Sequence changes in a minibinder against a Marinimicrobia beta barrel protein

The starting design was an 89-residue minibinder that sat against loops of its target, mainly through its second strand and fourth helix. The target was a transferrin-binding protein B C-lobe/N-lobe beta barrel domain-containing protein from a Marinimicrobia bacterium, or possibly one domain of it.

Starting design: QKVKFPREFVKEVFKELAEEEGFKEFLKSIVAEDENIEEKVEEIFGGKDYFVVRISGKEQKYDSRSILKFILYFKNEGFFEELVKKILQ

Target: MYQYSGYDSLGVQIIEGSFFFEYGDSSSISGAWDFNVIGSPENIGPQTGEGEYIGTVENNQLLINLNPEWADNNVHLDGAIDGNKITGDWVYSGFAGSMNHGTFSAEK

Co-folded model of the target and the binder:
Amino acid sequence: MYQYSGYDSLGVQIIEGSFFFEYGDSSSISGAWDFNVIGSPENIGPQTGEGEYIGTVENNQLLINLNPEWADNNVHLDGAIDGNKITGDWVYSGFAGSMNHGTFSAEK
Amino acid sequence: QKVKFPREFVKEVFKELAEEEGFKEFLKSIVAEDENIEEKVEEIFGGKDYFVVRISGKEQKYDSRSILKFILYFKNEGFFEELVKKILQ
């Protein structure tokens, strides 16, 4: 289980929580996530509460969609795995394009 | 880069949405450059939390705001009028 920290574009922590990896076929991953908001950030999309994600891991590069059941308004994680750590970016986007972004780190 | 959807995907989404009462009449109105698109989408789709759209056996949820964004995005595509005509037949 990874401990997760999310940050806004200014480096202020806005999310703390956890997510769990479950490997599927080939490069597929999935699992549950549980993220709590810190403070009162605006326009961060559907990355708070509990959910189930889908994603992929290839060559230590992680790509996750936190809310894949919705066609619009997704938060994606794009990270690099280095040992017990993952670091990267989150992006809140939808049909109209990118709406916000920030960074994240996770450690197990 | 601009987000692009295959025309067949857009066609299937609109076909699924056309099962809702009033959506076909709405499509006729916006092809004729009617205004109040936001109000009309809310009237047709605002009564439910979401609609499930099934494409090639995969299901995704759309809410009224996402349907509005989807329509507004493709209203300006060159194939929009042609697509609407096919759906209305």

In binder strand 2, K61 formed backbone hydrogen bonds with target E69 and A71, and Q60 bonded to the backbone of target P68. In helix 4, S66 and K69 engaged target D72. Binder Y50 lay against target W70, while binder F5, Y62 and F70 met target F95. All structures and binding effects described here were inferred by computation, not observed. Below, residues belong to the binder unless assigned to the target.

Round 1. P6->M + Q60->K + D63->R gave a better predicted binder than the start and was kept. D63 had only grazed target W70, whereas R63 lay against target W70, D72 and N73 and bonded to that aspartate through its backbone. K60 preserved the glutamine's contacts, and position 6 still had no steady partner. The pose shifted: F5 and Y62 left target F95, and K61 lost a salt bridge to target E69. Removing a negative charge beside target D72 may have helped, but no change was isolated.

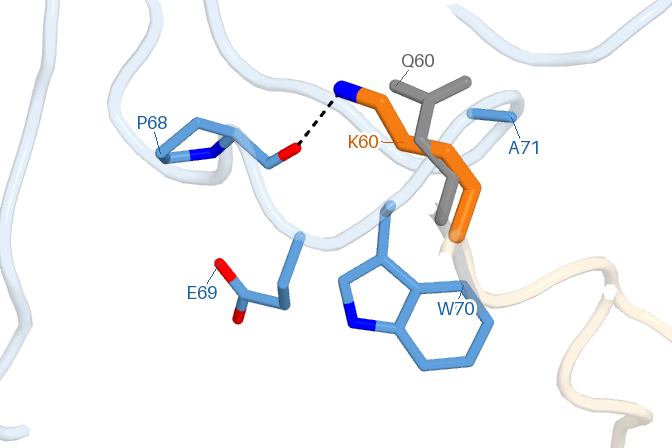
Q60->K with target P68, E69, W70 and A71; close-ups show the old side chain in gray, the new in orange and target residues in blue. Dashes in these pictures mark polar contacts in a single prediction; the description keeps to bonds found in a majority of the models.

Round 2. R63->W + S66->T made a far poorer predicted binder than the best design so far. Both original residues had hydrogen-bonded to target D72. The variant could not be placed reliably, leaving its contacts unknown.

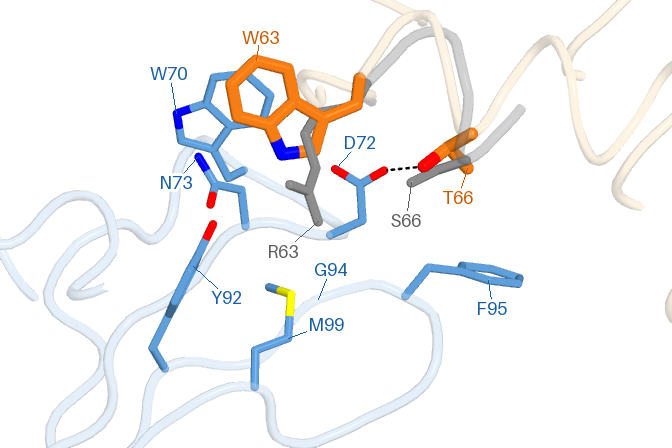
R63->W + S66->T with target W70, D72, N73 and F95.

Round 3. With R63->T + S66->M + K69->M, the design was a much poorer predicted binder, of uncertain pose. Two positive charges and the serine hydroxyl that bonded to target D72 were removed together, plausibly leaving that carboxylate short of partners.

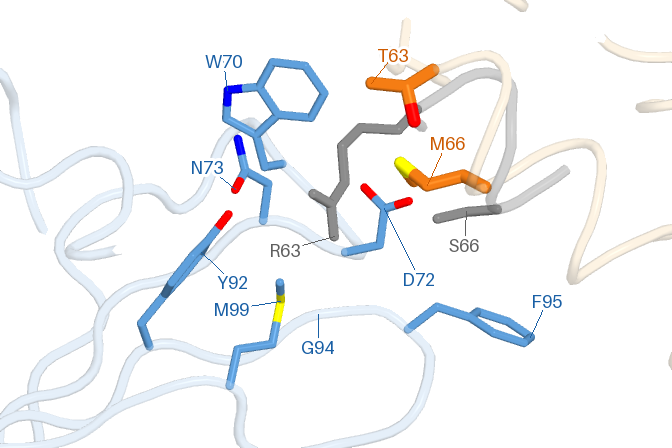
R63->T + S66->M, overlaid on the earlier pose, with target W70, D72, N73 and F95.

Round 4. Y62->I produced a better predicted binder and was carried forward. The tyrosine had rested on target A71; isoleucine met target D72 instead. R63 gained a salt bridge to that aspartate, and M6 reached target F95. A smaller, beta-branched side chain, well suited to a strand, may have let its neighbors settle closer.

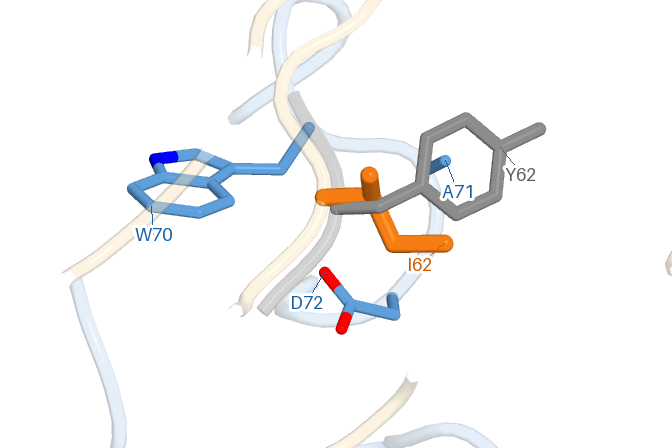
Y62->I with target W70, A71 and D72.

Round 5. K61->Y yielded a far poorer predicted binder. The backbone bonds and the contact with target W70 survived, but position 61 no longer packed against target E69, and M6 lost target F95. A flexible, positive lysine probably suited the neighboring glutamate better than a rigid ring did.

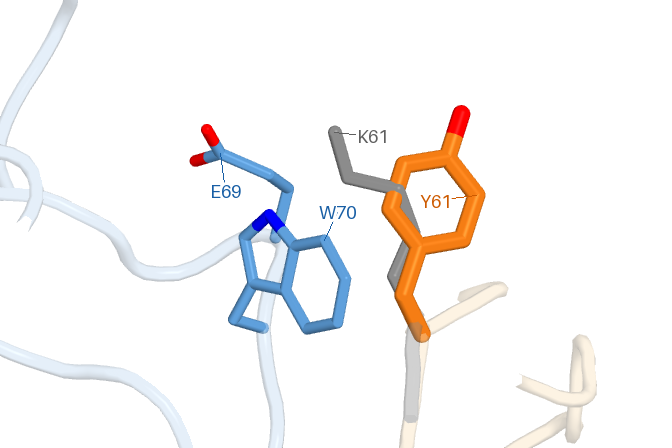
K61->Y with target E69 and W70.

Round 6. The variant K60->H + I62->L + F70->K was a much poorer predicted binder. The original residues had touched target P68, A71, D72 and F95, and no dependable pose emerged without them. Placing a charge against target F95 was one possible cause among the three changes.

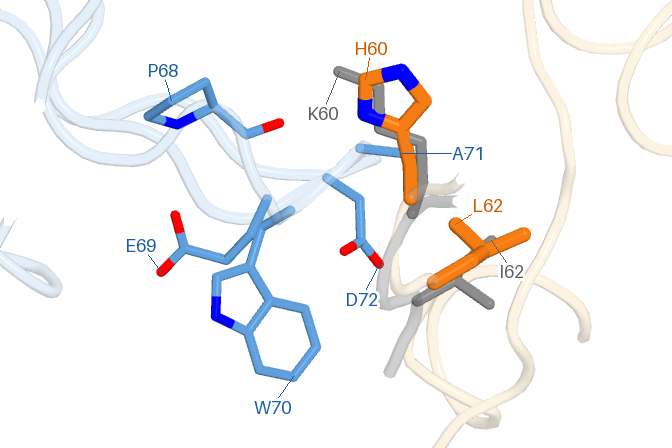
K60->H + I62->L with target P68, A71 and D72.

Round 7. F9->Y + I62->L + F70->H also gave a far poorer predicted binder, with its placement unresolved. F9 had skimmed target A71, and F70 had leaned on target F95. Either the more polar rings or the loss of beta branching at position 62 could have been responsible.

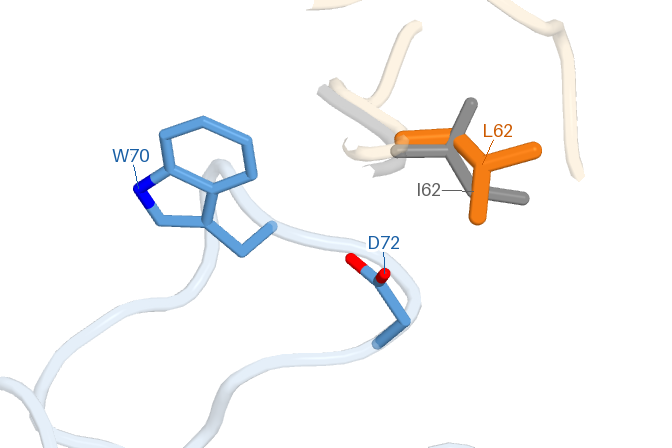
I62->L with target W70 and D72.

Round 8. I62->K alone made the design a much poorer predicted binder. Although isoleucine had adjoined target D72, a positive charge here produced no credible pose, suggesting that compact hydrophobic packing mattered more than charge pairing at this position.

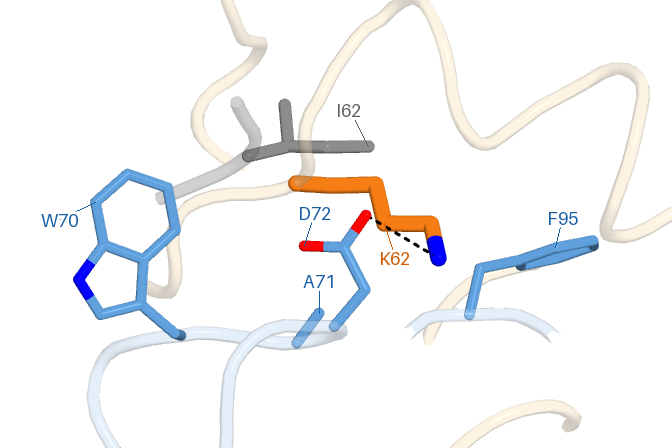
I62->K with target W70, A71, D72 and F95.

Round 9. M6->F + Y50->F + R63->E resulted in a far poorer predicted binder that could not be positioned with confidence. Glutamate replaced the salt bridge partner of target D72 with a like charge, so repulsion was plausible. However, the side chains facing target F95 and W70 at positions 6 and 50 also changed.

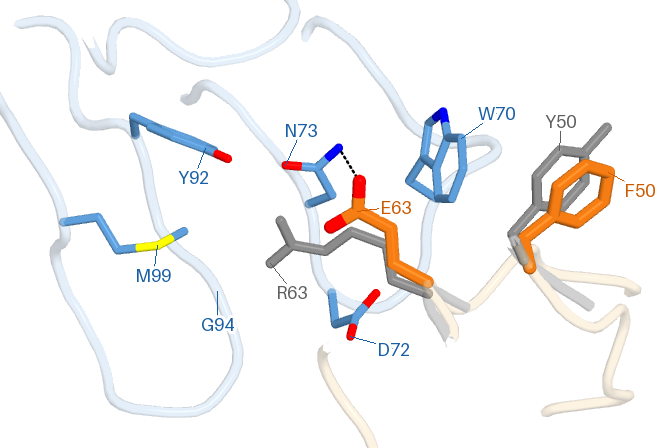
R63->E + Y50->F with target W70, D72 and N73.

Round 10. I55->L + I87->A made a better predicted binder, which became the best design so far. Neither isoleucine had steadily touched the target. L55, in strand 1, only brushed target A71, and A87, in helix 5, had no steady contact, so the contacts did not explain the gain.

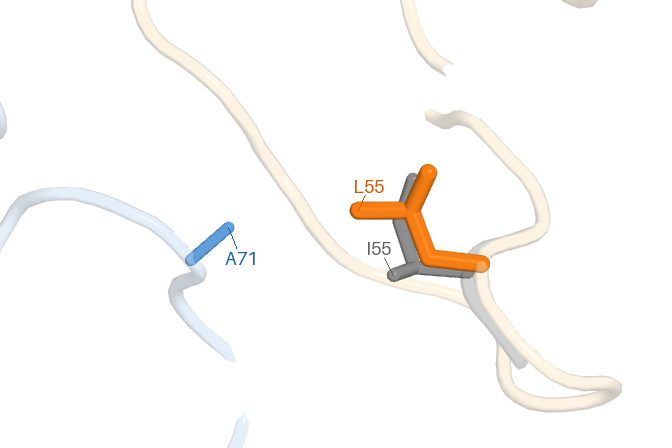
I55->L with target A71.

Round 11. S66->T gave a comparable predicted binder and was not kept. Threonine preserved the hydrogen bond to target D72 and, with its extra methyl group, added packing against target D72 and F95, without evident benefit.

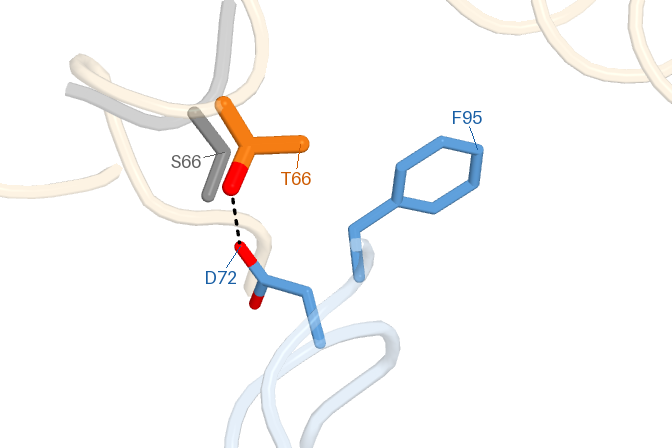
S66->T with target D72 and F95.

Round 12. After R63->Y, the design was a far poorer predicted binder. Tyrosine still covered target W70, D72 and N73, kept its own backbone bond and added a hydrogen bond to target N73. It lost the salt bridge to target D72 and a bond to that residue's backbone, suggesting that bulk could not replace arginine's charged, hydrogen-donating tip.

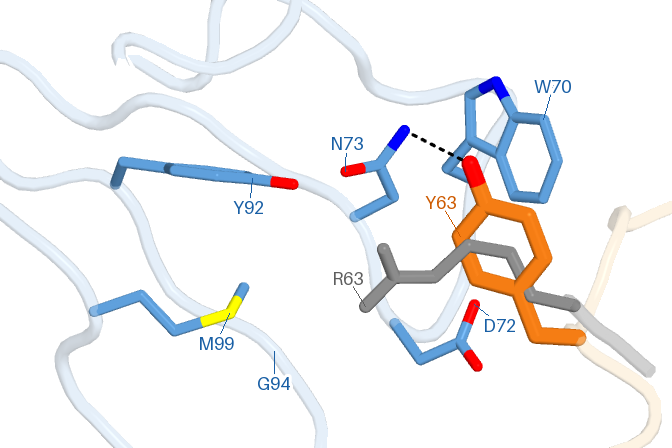
R63->Y with target W70, D72, N73 and Y92.

Round 13. F70->M led to a better predicted binder and was retained. Both side chains reached from helix 4 to target F95, and K60 regained packing against target A71. Flexible methionine may have fitted the target's ring more easily while keeping the contact nonpolar.

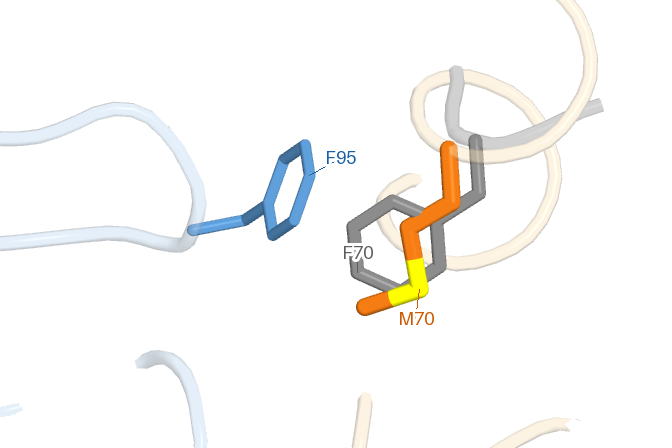
F70->M with target F95.

Round 14. M6->S + F9->L + R63->A produced a much poorer predicted binder. Position 6 lost target F95, and position 9, by now resting on target A71 and F95, kept only the latter. Of arginine's network, which had come to include a hydrogen bond to target Y92, alanine retained just its backbone bond to target D72. V10 and S66 also lost packing. New contacts from V3, F5 and R65 to target A96, F95 and N73, respectively, apparently could not compensate.

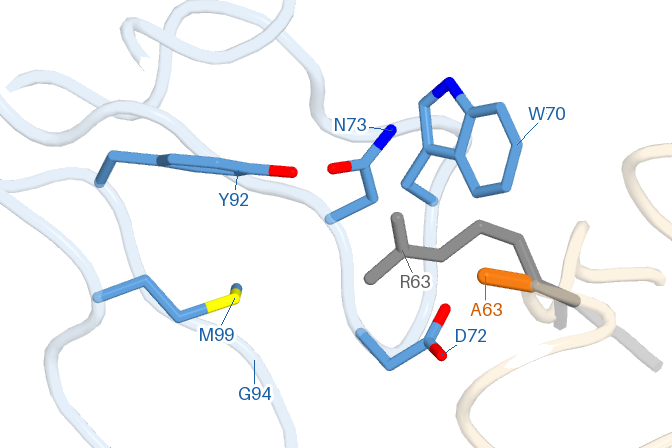
R63->A with target W70, D72, N73 and Y92.

Round 15. K2->R + V10->S + S66->T gave a better predicted binder, and all three changes were kept. K2, in helix 1, had lacked a steady partner, whereas R2 hydrogen-bonded to the backbone of target G94 and F95. T66 and F74 gained packing on target F95, while S10 largely withdrew from it and R63 lost its bond to target Y92. Since S66->T had earlier been neutral, R2 was a plausible contributor, though it was never tested alone.

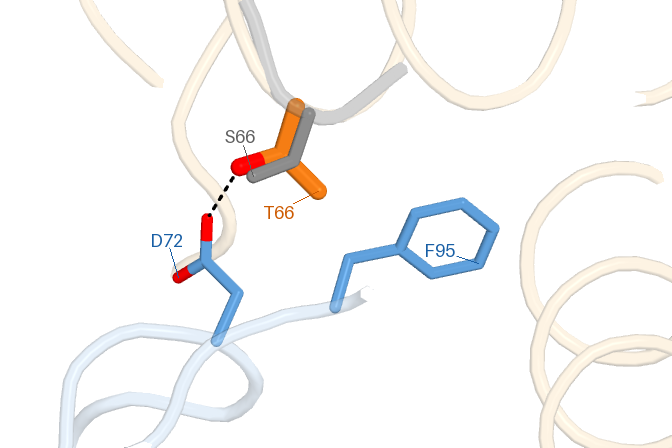
S66->T with target D72 and F95.

Round 16. I62->N made a far poorer predicted binder than the best design so far. Isoleucine had packed against target D72, but asparagine gave no trustworthy pose. Though similar in size, it is polar and less suited to strands, and either property may have unsettled this segment.

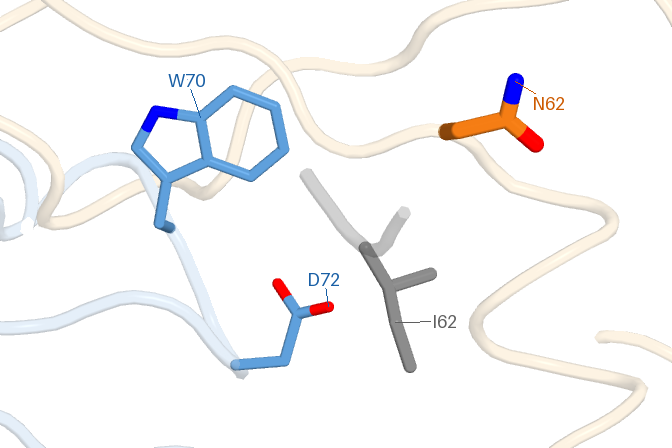
I62->N, overlaid on the earlier pose, with target W70 and D72.

The best design overall came from round 15 and was a far better predicted binder than the start, with a confidently modelled interface. It carried K2->R + P6->M + V10->S + I55->L + Q60->K + Y62->I + D63->R + S66->T + F70->M + I87->A.

Final design: QRVKFMREFSKEVFKELAEEEGFKEFLKSIVAEDENIEEKVEEIFGGKDYFVVRLSGKEKKIRSRTILKMILYFKNEGFFEELVKKALQ

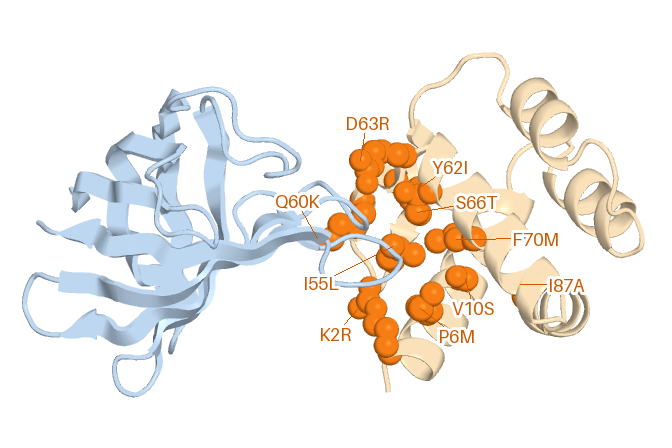
The final complex, with the target pale blue, the binder pale orange and side chains that differ from the start as orange spheres.

Against this target, the predictions favored a strand hydrogen-bonded to the backbone of target P68, E69 and A71. They preferred lysine at position 61 beside target E69, compact, beta-branched isoleucine at 62, and arginine at 63 to pair with target D72. A small hydroxyl side chain at 66, serine or threonine, gave that aspartate another partner, and Y50 covered target W70. Around target F95, the favored design placed nonpolar and aromatic side chains (M6, F9, M70, Y73 and F74), with R2 bonding to the nearby target backbone. The predictions disfavored tyrosine at 61 or 63 and lysine or asparagine at 62. With less certainty, because the changes came in groups, they also argued against small or acidic residues at 63 and polar ones at 70.